Q: What surface of the target does the binder cover?

A: A largely helical, hydrophobic patch with charged edges on a bacterial glutathione S-transferase. Structures and binding effects alike are predictions, not measurements, and may be mistaken.

Q: These are the starting sequences.

Target: MFESGAILIYLAEKTGKLLPHEAGDRARVIEWLMFQMASVGPMFGQLGHFRNAAPEKVPYAISRYEKEAQRLLGVLEHQLTDKTYIAITYSIADIATYPWVAVTTSSYMGQSLAQFPNVQRWIATMESRPAVQTGMAILTPKYNSDYGVLA

Binder, a 91-residue minibinder: SQAEKEAVKTREVKAELVELHEQVVDQEIILKEAHDRILELKEEVEGQPNAAELKHLMAMVVIMAAEVVADNGAQSPENKEFLQEMQDAHN

A model of the two together, with the target as the first chain:
Amino acid sequence: MFESGAILIYLAEKTGKLLPHEAGDRARVIEWLMFQMASVGPMFGQLGHFRNAAPEKVPYAISRYEKEAQRLLGVLEHQLTDKTYIAITYSIADIATYPWVAVTTSSYMGQSLAQFPNVQRWIATMESRPAVQTGMAILTPKYNSDYGVLA
Amino acid sequence: SQAEKEAVKTREVKAELVELHEQVVDQEIILKEAHDRILELKEEVEGQPNAAELKHLMAMVVIMAAEVVADNGAQSPENKEFLQEMQDAHN
Repeated sequence: MFESGAILIYLAEKTGKLLPHEAGDRARVIEWLMFQMASVGPMFGQLGHFRNAAPEKVPYAISRYEKEAQRLLGVLEHQLTDKTYIAITYSIADIATYPWVAVTTSSYMGQSLAQFPNVQRWIATMESRPAVQTGMAILTPKYNSDYGVLA
Repeated sequence: SQAEKEAVKTREVKAELVELHEQVVDQEIILKEAHDRILELKEEVEGQPNAAELKHLMAMVVIMAAEVVADNGAQSPENKEFLQEMQDAHN
């Protein structure tokens, strides 16, 4: 869904924040924003659907999307090597990606972080931000119950 | 003269007040746009059970709005009330 990326870009341009003005850095942030919109959101969303919302279990689909989620976590792991944030500076790329990763790697959703120490560090960094705590409250027990995910 | 020094200081204070007022107006516009968008998303979520994409979008917009408030250093009663209204509207 491109709608979320467009909204984040719009707000970043209006505020002058969370999206670099320098063309190269801006392109880097947009690149990783597109990674979230084209891969992380859709694939983590499909995993959640087949595990928790589908009218019957489809083990092959669950296994396939679990493997894709692990592959995408591996892409993030590599990108986060020696980096605090996905695109070097804290940006809309991190804000777009974090809610999906946090929900999908929760203990209830079962995506293991054991092989992804850089993603683990990034999650801890994001969780420490008061603004992230405020926004993730939207995904509280009501939303977690919809996914079948623990609070 | 003393009168001239006080006139210069008065002009400097007035210029600073204009700049601060413009900053407050800009923040209010940004927060209003974020608030309006959150209300639109809330209505869409309530009409669509299990709309995971919309719920994540709401979280993203709230994170971004809260970062703008924190980064500007603005802890005005209006900004705090706005963030509380976003949380209350979710519940």

Each mutant alters the reference, the best binder so far. Rate methionine 64 to valine, glutamate 67 to tryptophan and histidine 90 to methionine: positive, negative or null for affinity?

A: Negative, most likely, with no reliable pose. Met64 normally nestles among target Leu8, Leu11 and Leu18, while Glu67 pairs with target Arg129. Valine may be too short, and tryptophan lacks the charge.

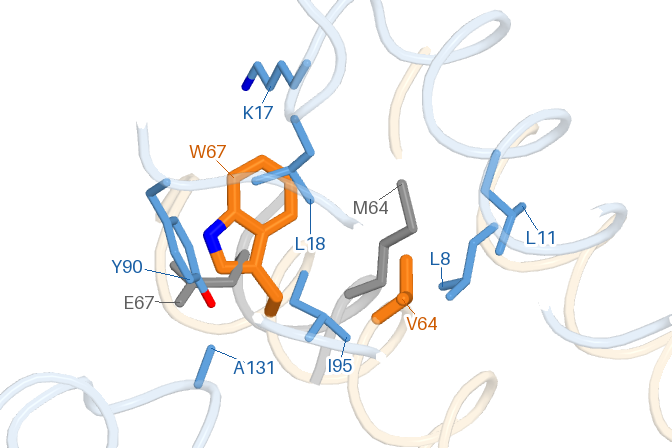
Methionine 64 to valine and glutamate 67 to tryptophan (old gray, new orange) near target Leu8, Leu11 and Tyr90 (blue). Dashes in these pictures mark polar contacts in a single prediction; some don't hold up in repeat predictions, and the text doesn't count them.

Q: Would asparagine 50 to tyrosine, alanine 66 to glutamate and glutamate 67 to aspartate outcompete the reference?

A: Yes, by a wide predicted margin, making this the reference. Asp67 keeps the bonds to target Tyr90 and Arg129, Glu66 adds target Thr134, and Tyr50 makes no lasting contact. The pose shifts, bringing the binder's first helix against target Ile7 and Tyr10, perhaps a better seating.

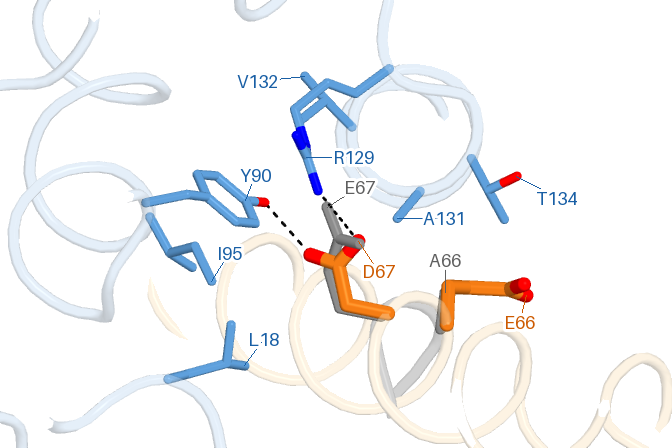
Glutamate 67 to aspartate and alanine 66 to glutamate near target Tyr90, Arg129 and Thr134.

Q: Is binding worse with glutamate 22 to valine and valine 62 to aspartate?

A: Yes, it is predicted to be far worse, with no dependable pose. Valine cannot replace Glu22's bonds to target Tyr10 and Lys14, and Asp62 may bury a charge against target Thr134 and Gly135.

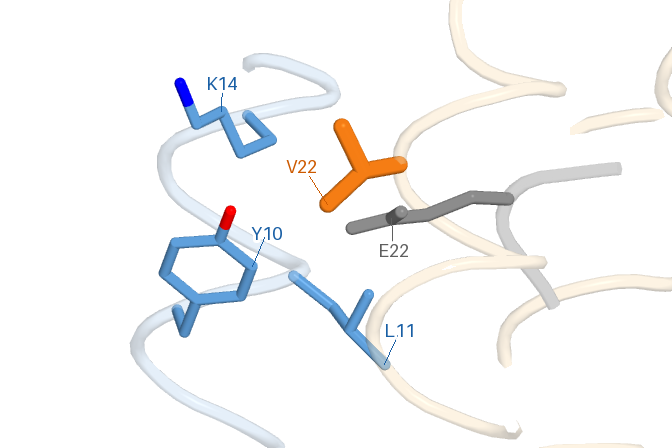
Glutamate 22 to valine near target Tyr10 and Lys14.

Q: What is expected from glutamate 22 to aspartate, histidine 56 to phenylalanine, valine 61 to tyrosine and isoleucine 63 to lysine?

A: Probably much weaker binding, and no convincing pose. Lys63 is one suspect, putting charge where isoleucine meets target Ile95, Ala131 and Val132. The new rings may also crowd the interface.

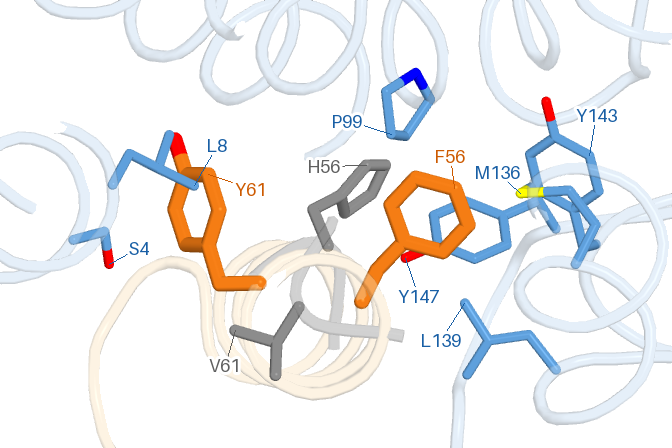
Histidine 56 to phenylalanine and valine 61 to tyrosine near target Leu8, Pro99 and Leu139.

Q: Rate glutamate 66 to alanine, aspartate 67 to glutamate, alanine 70 to isoleucine and methionine 86 to isoleucine: helps, hurts or neutral?

A: Hurts badly, by prediction. Ile70 gains target Pro130 and Ala131, and Glu67 keeps the same partners, but Ala66 loses target Thr134 and the binder's second helix loses contacts. These changes only partly explain the drop.

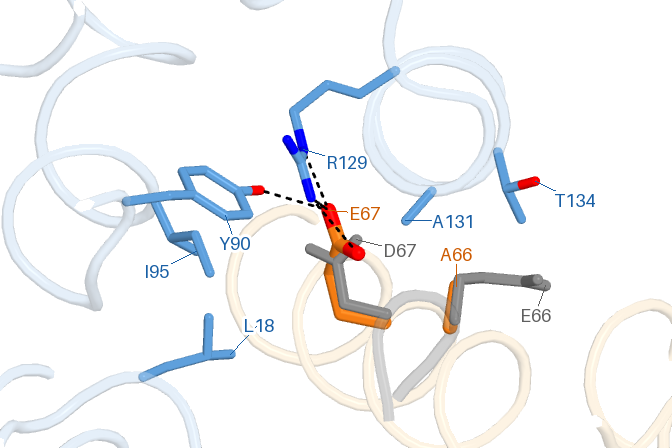
Aspartate 67 to glutamate and glutamate 66 to alanine near target Tyr90, Arg129 and Thr134.

Q: Are histidine 35 to phenylalanine and lysine 42 to arginine positive, negative or null?

A: Strongly positive, most likely, and this becomes the reference. Phe35 extends beyond target Thr134 to Ala137 and Ile138, nonpolar partners that should suit its ring. Arg42 keeps a hydrogen bond to that isoleucine's backbone and also leans against the residue.

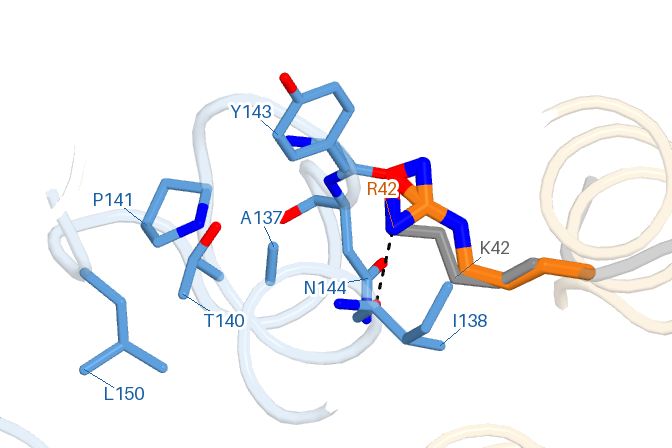
Lysine 42 to arginine near target Ile138 and Tyr143.

Q: Would alanine 59 to glutamate, glutamate 66 to aspartate and phenylalanine 82 to methionine outcompete the reference?

A: No, plausibly the mutant would lose heavily. Glu59 trades target Leu139 for Gly135 and Met136, poor company for a charge. Met82 leaves target Thr134, and Phe35 loses its new partners.

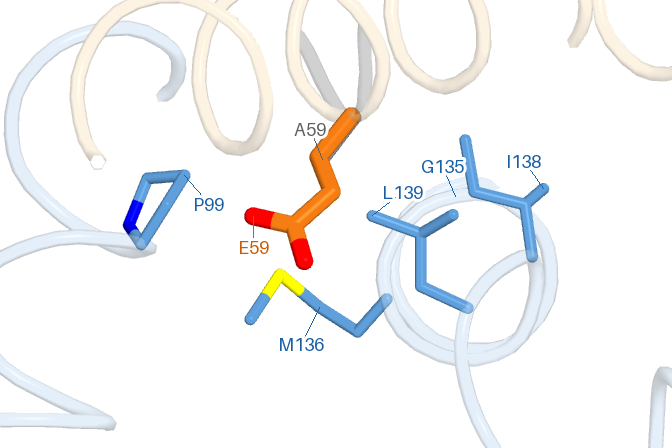
Alanine 59 to glutamate near target Gly135, Met136 and Leu139.

Q: Is binding worse with glutamate 22 to proline and isoleucine 63 to asparagine?

A: Yes, far worse in the prediction. Pro22 gives up target Tyr10 and Lys14 and may distort its helix. Asn63 hydrogen-bonds to target Tyr90 and the Val132 backbone, but that may not repay burying a polar group.

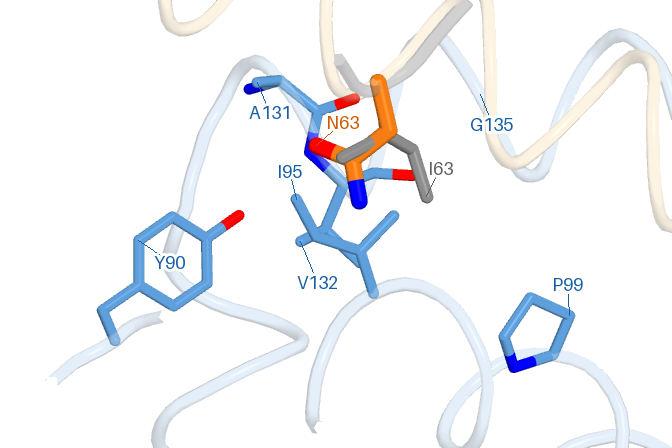
Isoleucine 63 to asparagine near target Tyr90, Ile95 and Val132.

Q: What is expected from glutamate 6 to aspartate and arginine 42 to lysine?

A: Probably unchanged binding, so the reference stays. Position 6 is off the interface, and Lys42 still bonds to the backbone of target Ile138. This suggests Phe35 supplies most of the earlier gain.

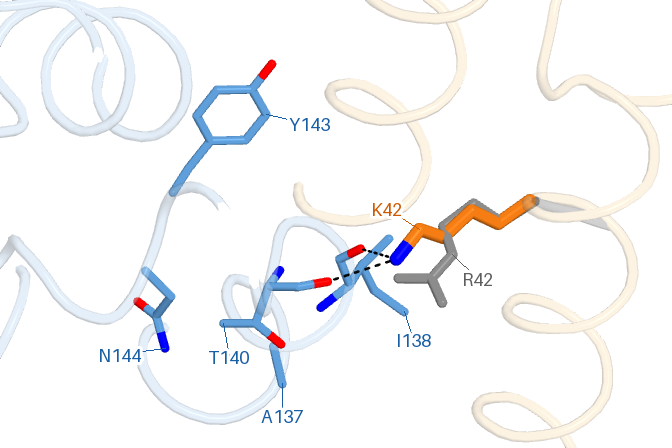
Arginine 42 to lysine near target Ile138 and Tyr143.

Q: Do lysine 14 to aspartate and methionine 58 to arginine help, hurt or neither?

A: They are predicted to hurt greatly, leaving no trustworthy pose. Binder Lys14 lies along target Phe2 and Ile7 and donates a hydrogen bond to the Phe2 backbone, which aspartate cannot. Arg58 would bring charge beside target Ile138.

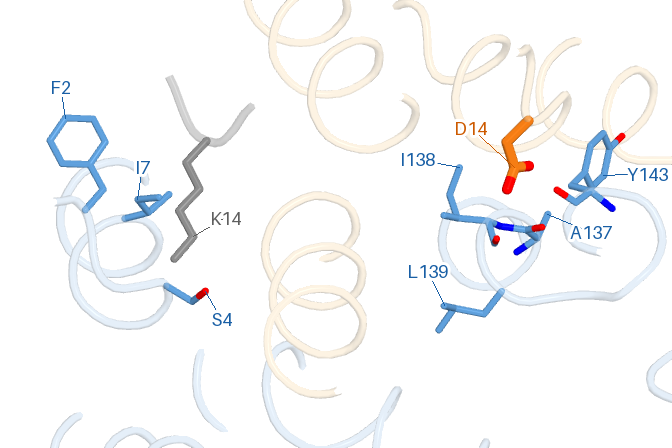
Lysine 14 to aspartate, overlaid on the reference pose, near target Phe2 and Ile7.

Q: Rate methionine 60 to serine, glutamate 66 to alanine, alanine 70 to isoleucine and lysine 80 to glutamate: positive, negative or null?

A: Positive, most likely, giving a new reference. Ser60 still touches target Leu8 and Ile95 and adds a hydrogen bond to the latter's backbone. Ile70 covers target Pro130 and Ala131, while Glu80 is off the interface. Ala66 and Ile70 also appear in an earlier losing mutant, so Glu67 or Ile86 may explain that loss.

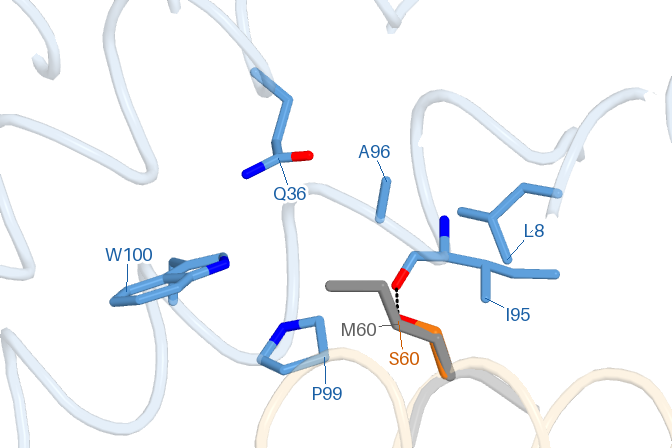
Methionine 60 to serine near target Leu8, Ile95 and Ala96.

Q: Would isoleucine 63 to threonine, aspartate 71 to asparagine, phenylalanine 82 to tyrosine and methionine 86 to glutamine outcompete the reference?

A: No, plausibly the mutant would lose. Asn71 forfeits the salt bridge to target Lys17, and Tyr82 only grazes target Thr134. Thr63 bonds to the backbone of target Ala131, but again makes a greasy site more polar.

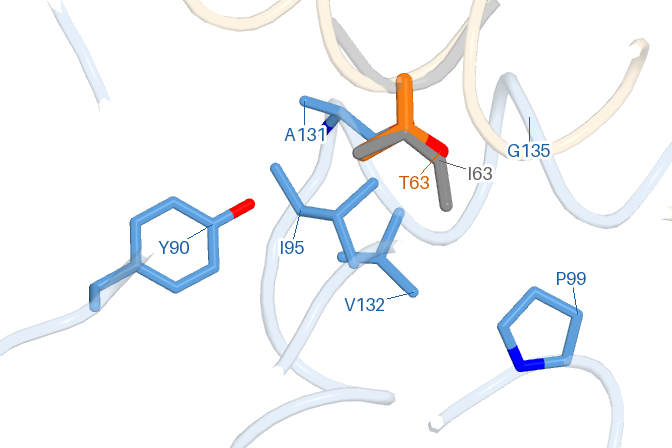
Isoleucine 63 to threonine near target Ile95, Ala131 and Val132.

Q: Is binding worse with arginine 11 to asparagine and alanine 66 to arginine?

A: Yes, it is modelled as worse. Arg66 adds hydrogen bonds to target Thr134 and the Pro130 backbone, and binder position 11 just brushes target Phe2 either way. His90 loses target Glu127, but the contacts offer no clear explanation.

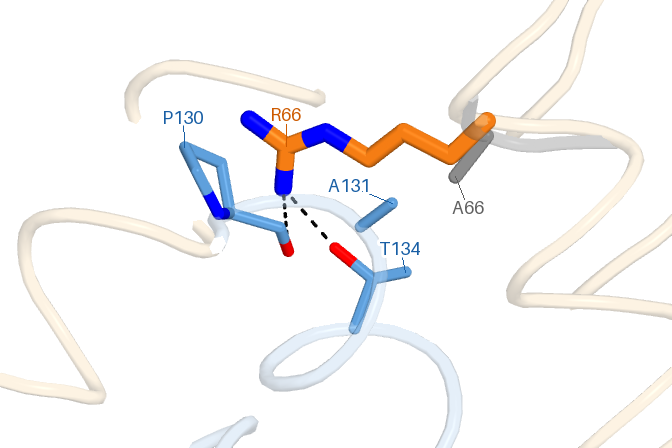
Alanine 66 to arginine near target Pro130, Ala131 and Thr134.

Q: What is expected from glutamate 53 to arginine, leucine 57 to phenylalanine, valine 68 to isoleucine and methionine 86 to glutamine?

A: Probably unchanged binding, and the reference stays. Arg53 swaps a hydrogen bond with target Ser4 for contact with Trp100. Phe57 gains target Ile7 and Ile68 gains target Lys17, but Ser60 and Met64 lose target Leu8. The trades may cancel.

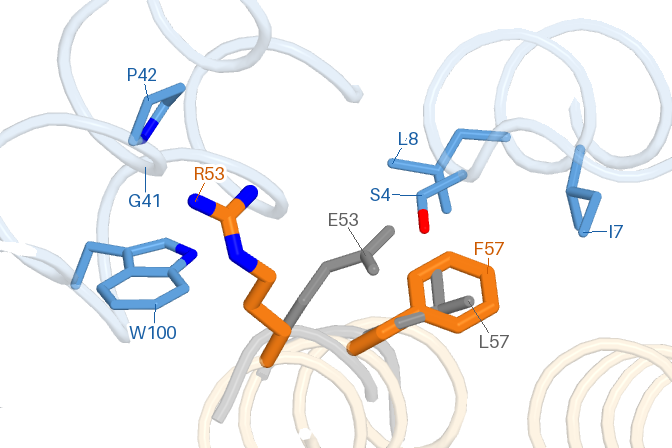
Leucine 57 to phenylalanine and glutamate 53 to arginine near target Ser4, Ile7 and Trp100.

Q: Rate arginine 42 to alanine, histidine 56 to asparagine, glutamine 87 to alanine and histidine 90 to asparagine: helps, hurts or neutral?

A: Neutral, by prediction, so none is kept. Ala42 loses its hold on target Ile138 and Tyr143. Asn56 may compensate by bonding to target Tyr147 and the Trp100 backbone.

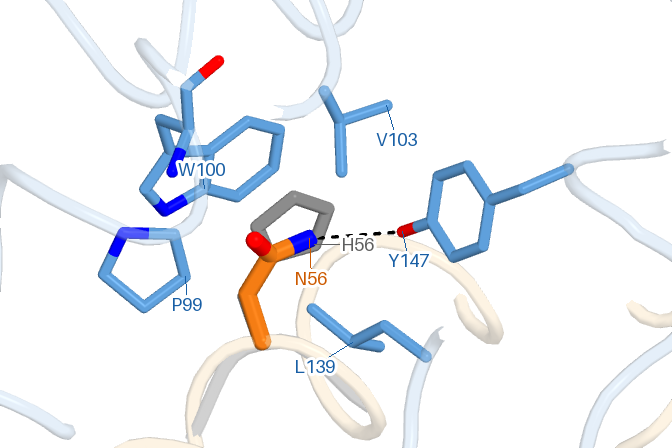
Histidine 56 to asparagine near target Pro99, Trp100 and Tyr147.

Q: Are phenylalanine 35 to histidine, arginine 42 to lysine, serine 60 to methionine and aspartate 71 to glutamate positive, negative or null?

A: Strongly negative, most likely. His35 abandons target Ala137 and Ile138, Lys42 and Met60 lack their predecessors' backbone hydrogen bonds, and Glu71 loses the salt bridge to target Lys17 despite keeping its charge. The blame cannot be divided.

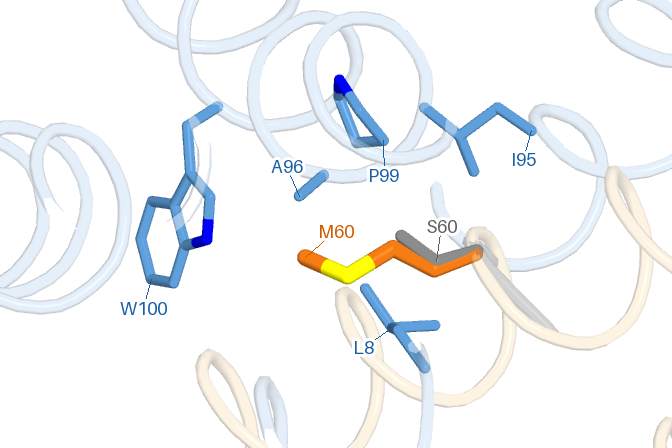
Serine 60 to methionine near target Leu8, Ile95 and Ala96.

Q: Would lysine 5 to alanine, arginine 42 to alanine, histidine 56 to asparagine and glutamate 80 to leucine outcompete the reference?

A: Plausibly not; they look evenly matched. Positions 5 and 80 lie off the interface, and Ala42 with Asn56 repeats the earlier exchange of hydrogen bonds.

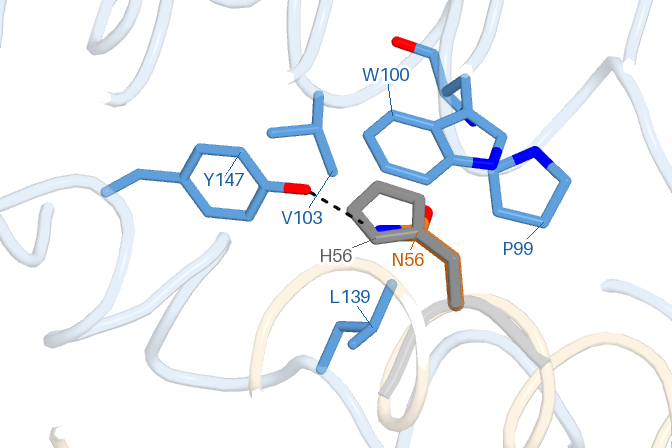
Histidine 56 to asparagine near target Trp100, Leu139 and Tyr147.

Q: Which design is best overall?

A: The reference carrying Phe35, Arg42, Tyr50, Ser60, Asp67, Ile70 and Glu80. It is predicted to bind far better than the start, with a confidently modelled interface.

Its sequence: SQAEKEAVKTREVKAELVELHEQVVDQEIILKEAFDRILELREEVEGQPYAAELKHLMASVVIMAADVVIDNGAQSPENEEFLQEMQDAHN

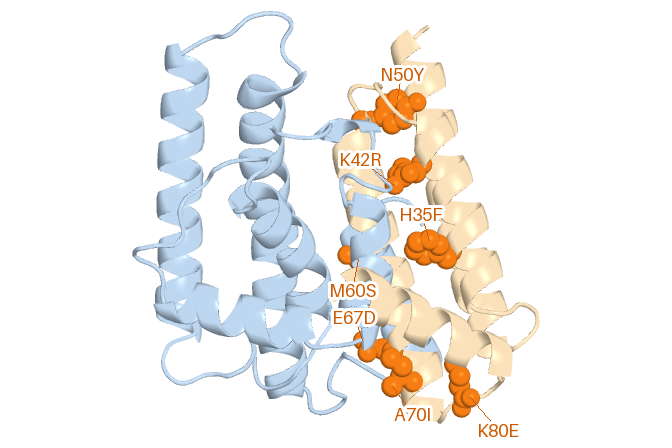
The final complex, target pale blue and binder pale orange, with changed side chains as orange spheres.

Q: What does this target want from a binder?

A: The predictions favor a hydrophobic core: binder Met64 among target Leu8, Leu11 and Leu18, Ile63 against target Ile95 and Val132, and Phe35 on target Ala137 and Ile138. Small Ser60 fits alongside, bonding to the target backbone. Around this they favor charged anchors, with binder Glu22, Asp67 and Asp71 meeting target Lys14, Arg129 and Lys17, and binder Lys14 reaching target Phe2. Positions 42 and 56 appear more flexible.

They disfavor mutants that put charged or polar groups at binder positions 58, 59, 62 or 63, or that disturb the anchors, and extra hydrogen bonds do not guarantee a gain. Because these mutations come in groups, each position's role remains an inference.